Fitting an antibody Fv to a bacterial PIN domain nuclease

The site on this nuclease posed a mixed chemical problem. Its helices and neighbouring strands set hydrophobic side chains among lysines, glutamates and asparagines, so a binder had to cover greasy patches while accommodating the polar groups between them.

Target sequence: MKDKVFIDTNIFVYAFLKNKSNRIEFQKNKCARELLKNLSNNNINTISTQVCGEYYSALSKYKIPDKTIQQSLDSILEATKVQAITKNSIIKCLSLKNKYNYSYWDSLILSSALESGSSILYSEDMQNNQIINGHLTIKNPFYEILL

Starting Fv: VH: DVQLQESGPSLVKPSQTLSLTCSVTGDAVNSLRWSWIRKFPGNRLEYMGYVFFDGSTLYNPSLKSRISITRDTSKNQYYLDLNSVTTEDTATYYCANSYKGYWGQGTLVTVSA VL: DIVLTQSPATLSVTPGNSVSLSCRASQSVDEDLHWYQQKSHESPRLLIKYADMSESGIPSRFRGRGRGTRFRLSINSVETEDFGMYFCQQDNSFPYTFGGGTKLEIK

Predicted complex (target, then binder):
């Protein structure tokens, strides 16, 4: 009886990075960790192979030790269902980009979220509460922090 | 700017269902966590539970299946239903959310015959 | 359930003097400890979140510190508006819990 949700890369990045010296980033860390805990209890959590690569790259830029990044990614892979990016994913991505005027990479996230059958996409980078193709609702869990 | 306000009956009879509404306005409508908290006579506070913005819930085990917290996104309201109340449920009930740690004004609910 | 024990139960102080309020957790709550003020017939007001982060608009005379199981709220140069109840609250582990409170009253 669990709904499918799709989780964008930055949610995992914020959940990993705790920076108490930056008030905004610290609050995003707490928000992301609470969100992931709640989703793990109530939902089927879906990501794509794009999210995996983006996560690894983001933590590398923060100079996190490679072994630690791999362990963190292993935990994410164990807790989620992973949607592969295929030729069809790319074709749908380009159509969504034209329709909604998001970046290529954001449109590829939208494509993967739709293909996974998710009803909600959690993302910082896209319009909060926008409904994509009548089926997928974008939610920015950090919306209240940015006000 | 007042963003949370409780409403509902101030008197409920034992064995009935206590039903309260929290009306939310402003930017607080986008908060992650929508909570109910009560304060008993003698200043003891109890966290009753919450509903997340996606509709999922988490309830204090002390309330078991008596509690239900729901949200109506079209009205920007969320609700507390507490079944089978007794005089021990007499308390001031607050709605609260994660947005800036804001609480409503509180409403006293007395349970008596 | 994580028990938060606040001491003292009542603290009498002359305005202008400084005080320190204690909150002790039965197990580690890391930094997930918050302080609320509640005056008579008012709703609780968040003062300090995450042990030491002051909420917007809170006077600088309020300062929090601690981590793990031991936390303190300091009020430097108490003003007459500061009298009332103070509660600590943890949201590290569900169910979230509150301390029993410290009443700050005029001496």
């Amino acid at each position: 009886m669990k709904d499918k949700v799709f989780i964008d890369t930055n949610i995992f990045v914020y959940a990993f990075l705790k920076n108490k010296s930056n008030r905004i980033e610290f609050q995003k860390n707490k928000c992301a960790r609470e969100l992931l805990k709640n989703l793990s209890n109530n939902n089927i959590n879906t990501i794509s192979t794009q999210v995996c690569g983006e996560y690894y790259s983001a933590l590398s830029k923060y100079k996190i030790p490679d072994k630690t990044i791999q362990q963190s990614l292993d935990s994410i892979l164990e807790a989620t269902k992973v949607q592969a990016i295929t030729k069809n994913s790319i074709i749908k991505c380009l159509s969504l980009k034209n329709k909604y005027n998001y970046s290529y990479w954001d449109s590829l996230i939208l494509s993967s979220a739709l293909e996974s059958g998710s009803s909600i996409l959690y993302s910082e980078d896209m319009q909060n509460n926008q409904i994509i193709n009548g089926h997928l609702t974008i939610k920015n869990p950090f919306y209240e922090i940015l006000l | 700017d007042v963003q949370l306000q409780e409403s509902g009956p101030s008197l409920v009879k034992p064995s009935q269902t206590l039903s309260l509404t929290c009306s939310v306005t402003g930017d607080a409508v986008n908060s992650l966590r929508w909570s109910w908290i009560r304060k008993f006579p003698g200043n003891r506070l109890e966290y009753m539970g919450y509903v997340f913005f996606d509709g999922s819930t988490l309830y204090n085990p002390s309330l078991k299946s008596r509690i239900s917290i729901t949200r109506d996104t079209s009205k920007n309201q969320y609700y507390l239903d507490l079944n089978s109340v007794t005089t021990e449920d007499t308390a001031t009930y607050y709605c609260a959310n994660s947005y800036k740690g804001y609480w409503g004004q509180g409403t006293l609910v007395t349970v008596s015959a | 359930d994580i028990v938060l024990t606040q001491s003292p139960a009542t603290l009498s102080v002359t305005p202008g003097n400084s005080v320190s309020l204690s909150c002790r957790a039965s197990q580690s709550v890391d930094e997930d400890l918050h302080w609320y003020q509640q005056k008579s017939h008012e709703s609780p007001r968040l003062l300090i979140k995450y042990a030491d982060m002051s909420e917007s608009g809170i006077p600088s005379r309020f300062r929090g510190r601690g981590r793990g199981t031991r936390f303190r709220l300091s009020i430097n140069s108490v003003e007459t508006e500061d009298f009332g109840m103070y509660f600590c609250q943890q949201d590290n582990s569900f169910p979230y819990t509150f301390g029993g409170g410290t009443k700050l009253e005029i001496k």

Structures and outcomes alike came from computation, and nothing was measured in an assay. H: and L: mark the binder's heavy and light chains, numbered sequentially along each, and unprefixed residues belong to the target. Each variant was built on the baseline, the best design up to that point.

Variant 1 swapped S to G at position H:56 in CDR-H2 and M to W at position L:53 in CDR-L2. The serine had hydrogen-bonded to N38 and rested against N42, while the methionine lay on K20, R23 and F26. The pair was predicted to be strongly favorable for binding and became the baseline. Glycine only grazed the asparagines, and tryptophan kept the methionine's partners. Elsewhere, H:Y50 gained a hydrogen bond to E34. A broad ring may have covered F26 and the long basic side chains better, though neither swap was tested alone.

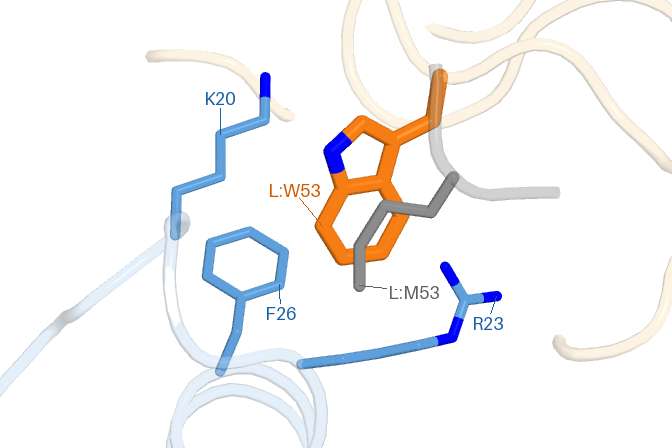
M to W at L:53 beside K20, R23 and F26, with the old side chain gray, the new one orange and target residues blue. Only one of the repeated predictions is pictured each time, with dashes for its possible hydrogen bonds; the text goes by what most predictions agree on, which may be fewer bonds.

Variant 2 swapped F to Y at position H:52 in CDR-H2 and D to S at position L:91 in CDR-L3. The phenylalanine had lain against E34, L35 and N38, and the aspartate had brushed K37. With these in place, the binder appeared in the model to underperform the baseline. Tyrosine kept the same neighbours and serine found no lasting partner. The pose shifted and H:Y50 lost E34, which may have contributed.

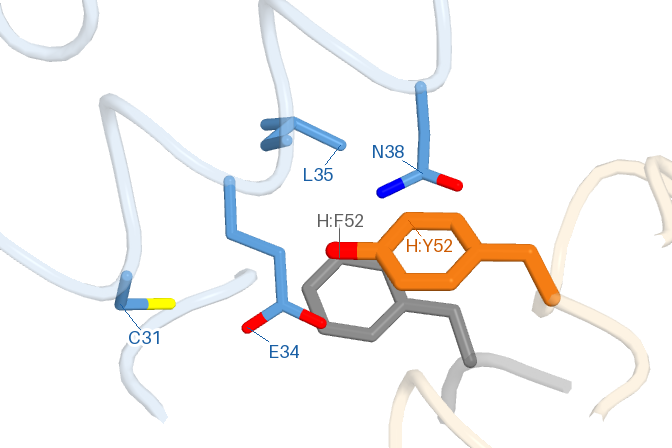
F to Y at H:52 with target residues C31, E34, L35 and N38.

Variant 3 again swapped F to Y at position H:52, on E34, L35 and N38, now with F to Y at position L:94, which had no stable contact. If these swaps were made, binding would probably be compromised, according to the prediction. H:Y52 added a hydrogen bond to the L35 backbone, and L:Y94 stayed unengaged. H:L58 lost N41 and L:Y96 lost its bond to K37, perhaps outweighing the gain.

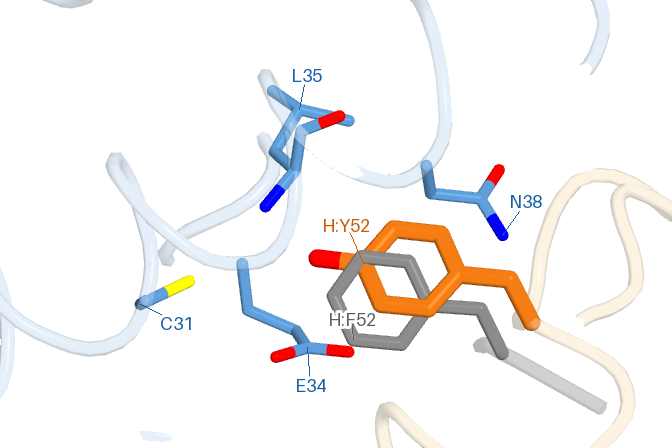
F to Y at H:52 among target residues C31, E34, L35 and N38.

Variant 4 swapped W to F at position H:34 and D to S at position H:54. The tryptophan had made no regular target contact, while the CDR-H2 aspartate had leaned on Y122 and hydrogen-bonded to it. I'd call the pair a predicted loser for binding. Serine only skimmed N38, I120 and Y122, and phenylalanine remained out of contact. The missing bond could explain this, as could disturbing a tryptophan that normally supports the domain's core.

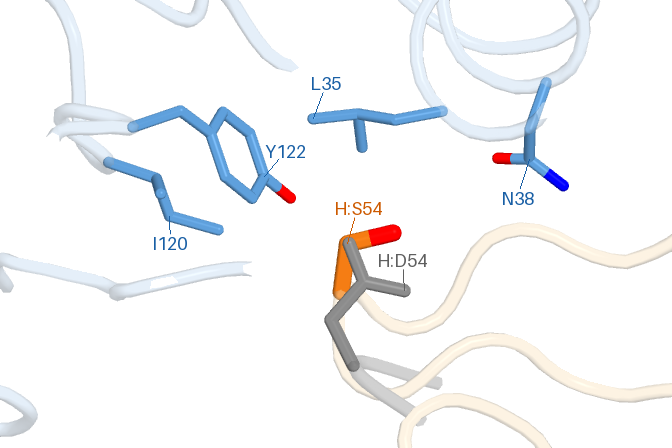
D to S at H:54 near target residues L35, N38, I120 and Y122.

Variant 5 swapped L to N at position H:58, where leucine had touched N41, and F to Y at the unengaged position L:94. The combination was computed to be unfavorable for binding. Neither new residue held on to the target. H:Y50 lost its bond to E34 and H:L32 traded C31 for P141, so the cost may have been indirect.

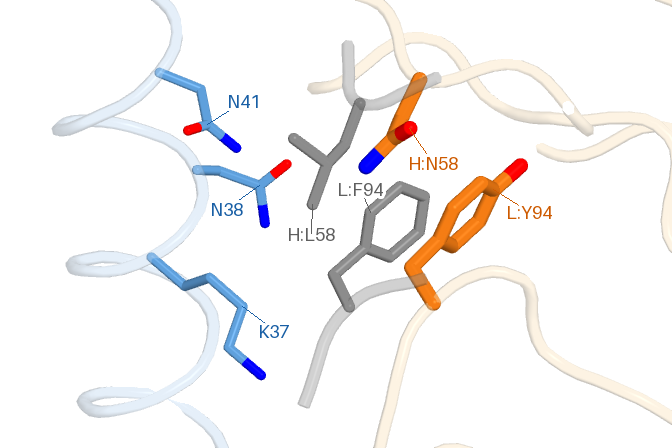
L to N at H:58 and F to Y at L:94, with target residues K37, N38 and N41.

Variant 6 swapped V to K at position H:29 and N to W at position H:30, both in CDR-H1. The valine had no consistent partner, and the asparagine had sat against E144. So modified, the binder was expected to fall short of the baseline. Tryptophan covered Y143 and E144, while lysine made no lasting contact. L:Y96 lost a bond to E34 and H:L58 left N41, suggesting that local coverage came at a price elsewhere.

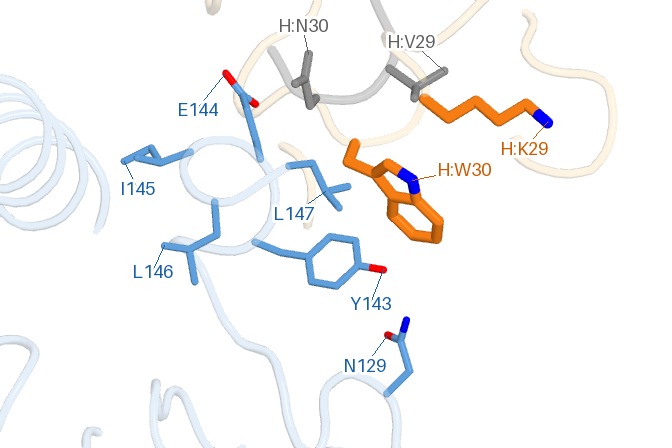
N to W at H:30 and V to K at H:29, with target residues N129, Y143, E144, I145, L146 and L147.

Variant 7 swapped L to W at position H:32 and Y to K at position H:50. The leucine had touched C31, and the tyrosine had both contacted and hydrogen-bonded to E34. If these were made, predicted binding would be severely compromised. The model could not place the binder reliably, leaving no contacts to interpret. Crowding by tryptophan or loss of the tyrosine ring were possible causes.

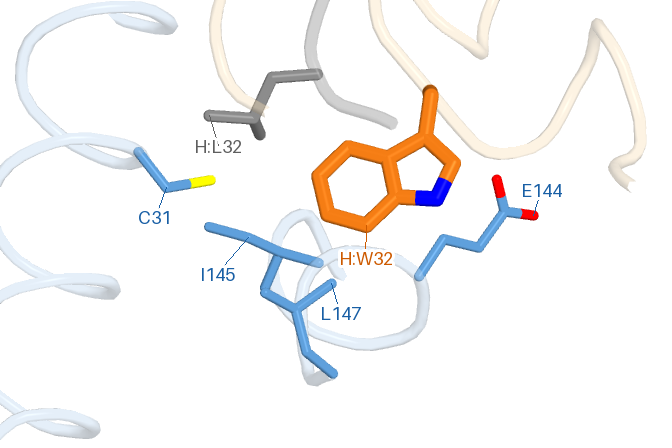
L to W at H:32, overlaid on the earlier design's pose, with target residues C31, E144, I145 and L147.

Variant 8 combined V to K at the unengaged position H:29 with F to Y at position H:52, where phenylalanine had rested on E34, L35 and N38. I'd call this a predicted winner for binding, and it became the baseline. The pose shifted, and H:Y52 hydrogen-bonded to E34 as H:Y50 let go. H:K29 just reached K139, H:N30 bonded to N129, and H:L32 moved from C31 to Y122. Both swaps had appeared in losing pairs, so the benefit probably depended on this combination and its pose.

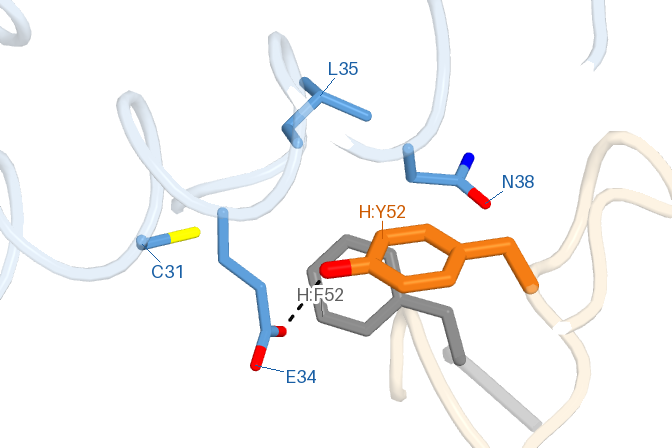
F to Y at H:52 alongside target residues C31, E34, L35 and N38.

Variant 9 swapped Y to F at position H:52 and W to M at position L:53, restoring the starting residues. The tyrosine had bonded to E34 and contacted L35 and N38, and the tryptophan had covered R23, F26 and Q27. The reversal was modelled as unfavorable for binding. Phenylalanine kept L35 and N38 but lost E34, and methionine lay on K20, R23 and F26. Either the hydroxyl or the broad ring could have been missed.

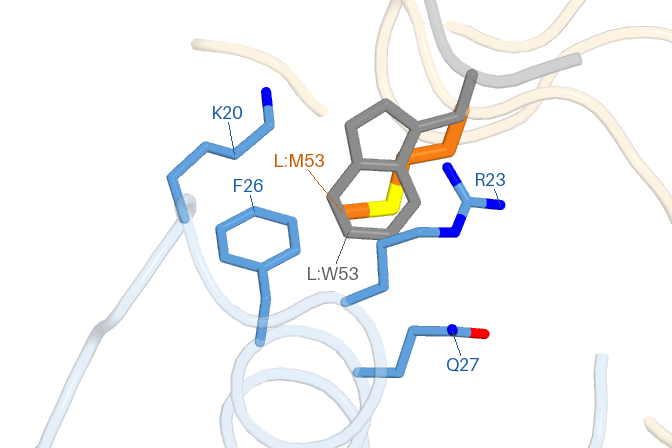
W to M at L:53 with target residues K20, R23, F26 and Q27.

Variant 10 swapped S to Y at position H:31 and F to D at position H:53. The serine had hydrogen-bonded to E144, and the phenylalanine had spanned I120, T137 and K139 on the strands. With both in place, the binder appeared in the prediction to trail the baseline. Tyrosine lay against E144 and L147 without that bond, and aspartate formed a salt bridge with K139. An exposed ion pair may have been poor compensation for uncovering I120 and T137.

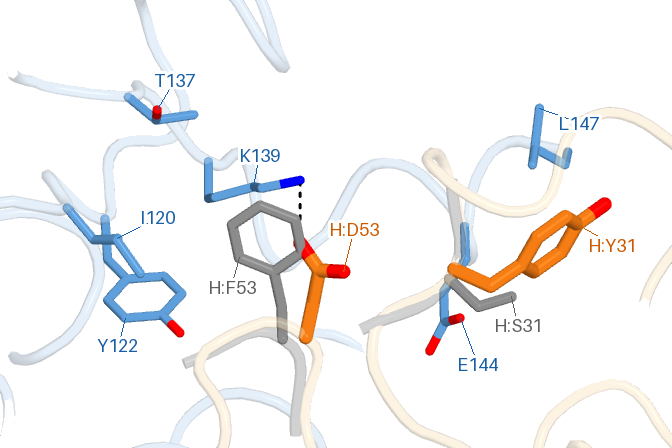
F to D at H:53 and S to Y at H:31, with target residues I120, Y122, T137, K139, E144 and L147.

Variant 11 swapped F to I at position H:53, on the same strand patch, and G to T at position H:56, which had grazed N38, N42 and N43. If these were made, modelled binding would probably suffer. Isoleucine retained only K139, and threonine made little contact. The bonds from H:Y52 to E34 and H:D54 to Y122 also disappeared. As with aspartate, the shorter side chain seemed unable to match the ring's reach.

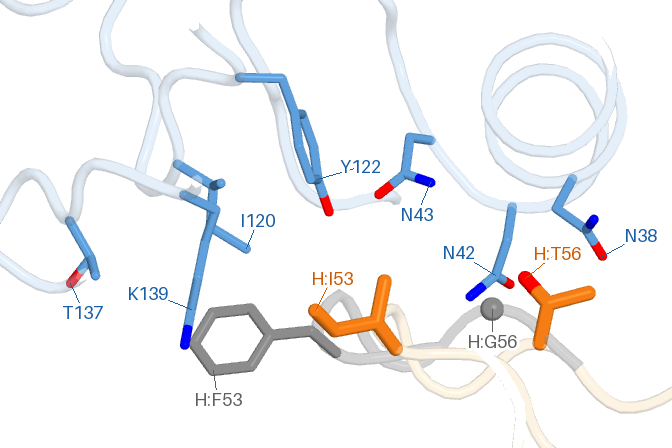
F to I at H:53 and G to T at H:56, with target residues N38, N42, N43, I120, Y122, T137 and K139.

Variant 12 swapped D to S at position H:54 and L to N at position H:58. The aspartate had hydrogen-bonded to N38 and Y122, while the leucine no longer had a stable contact. I'd call the pair a computed winner for binding, and it became the baseline. Serine bonded to Y122 and made backbone hydrogen bonds with N43 and Y122, while asparagine stayed unengaged. H:K29 and H:S31 gained backbone bonds with K139, although H:Y52 lost E34. Both swaps had been in losing pairs before. The shifted pose may have suited serine and made leucine dispensable.

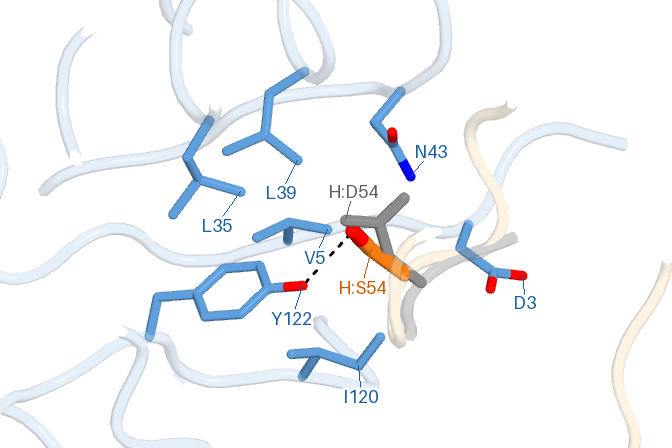
D to S at H:54 with target residues D3, V5, L35, L39, N43, I120 and Y122.

Variant 13 swapped Y to R at position H:52 and K to L at position H:100 in CDR-H3. The tyrosine had rested on L35 and N38, and the lysine on E144 and L147. These swaps were predicted to be highly unfavorable for binding. No dependable arrangement of the complex emerged. Placing a charge against L35, or removing one beside E144, might have been responsible.

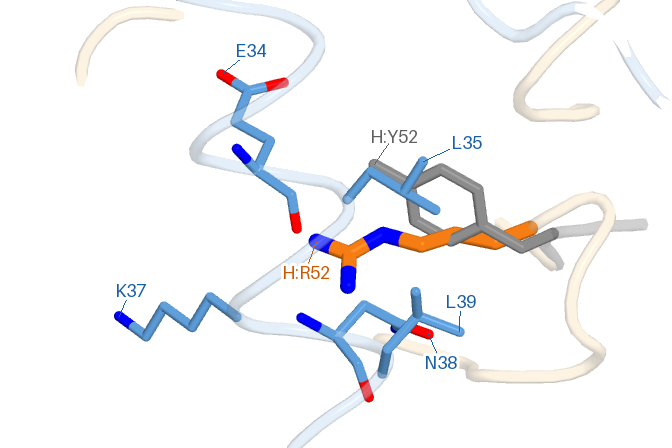
Y to R at H:52, overlaid on the earlier design's pose, with target residues E34, L35, K37, N38 and L39.

Variant 14 swapped Y to W at position H:52, on L35 and N38, and D to W at position L:32, where the CDR-L1 aspartate had formed a salt bridge with K30. With these in place, the binder was predicted to lag far behind the baseline. H:W52 contacted E34, L35 and N38 and hydrogen-bonded to N38, while L:W32 covered F26, Q27 and K30. The salt bridge was gone, however, and H:S54 loosened its hold on Y122. Added bulk apparently could not replace those polar contacts.

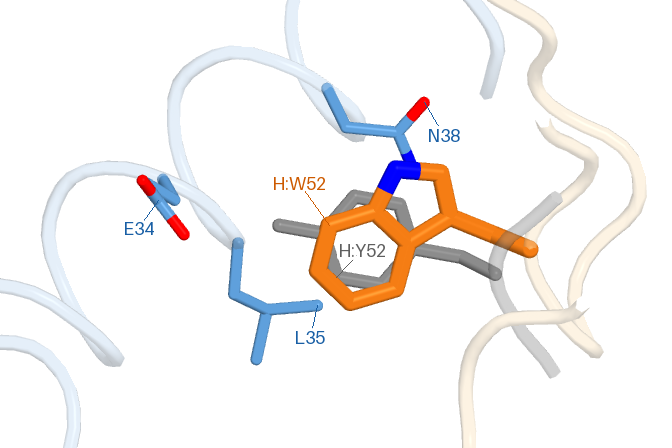
Y to W at H:52 with target residues E34, L35 and N38.

The best design overall was variant 12, predicted to bind far better than the start, with a confidently modelled interface. It carried H:K29, H:Y52, H:S54, H:G56, H:N58 and L:W53.

Final Fv: VH: DVQLQESGPSLVKPSQTLSLTCSVTGDAKNSLRWSWIRKFPGNRLEYMGYVYFSGGTNYNPSLKSRISITRDTSKNQYYLDLNSVTTEDTATYYCANSYKGYWGQGTLVTVSA VL: DIVLTQSPATLSVTPGNSVSLSCRASQSVDEDLHWYQQKSHESPRLLIKYADWSESGIPSRFRGRGRGTRFRLSINSVETEDFGMYFCQQDNSFPYTFGGGTKLEIK

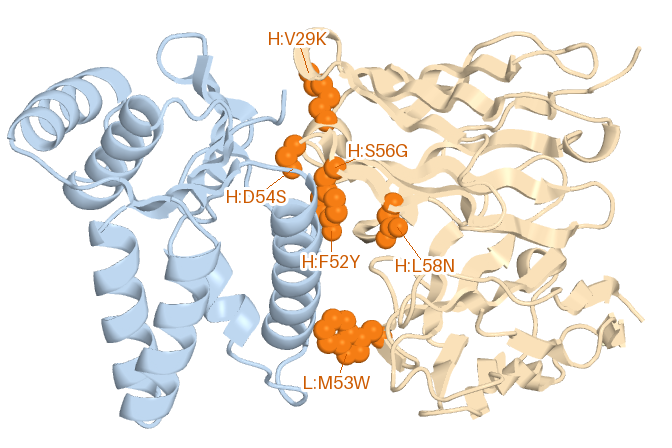
The whole final complex, with the target pale blue, the binder pale orange and side chains that differ from the start as orange spheres.

For this target, the predictions favored aromatic cover at well-defined patches: tyrosine at H:52 on L35 and N38, phenylalanine at H:53 across I120, T137 and K139, and L:Y50 and L:W53 along the helix bearing R23, F26 and Q27. Around these, the favored design used small polar residues for hydrogen bonding, with H:N30 at N128, N129 and Y143, H:S31 at K139, and H:S54 at N43 and Y122. It also paired charges, setting L:D32 and L:D91 against K30, L:D52 against R23, H:R33 against E34 and H:R71 against D3.

The predictions disfavored pairs that shortened H:53, put arginine or tryptophan at H:52, placed larger aromatics at H:30 to H:32, or removed the charge at L:32 or H:100. Because swaps always came in twos, and several fared differently with another partner or baseline, these preferences applied most securely to the combinations modelled.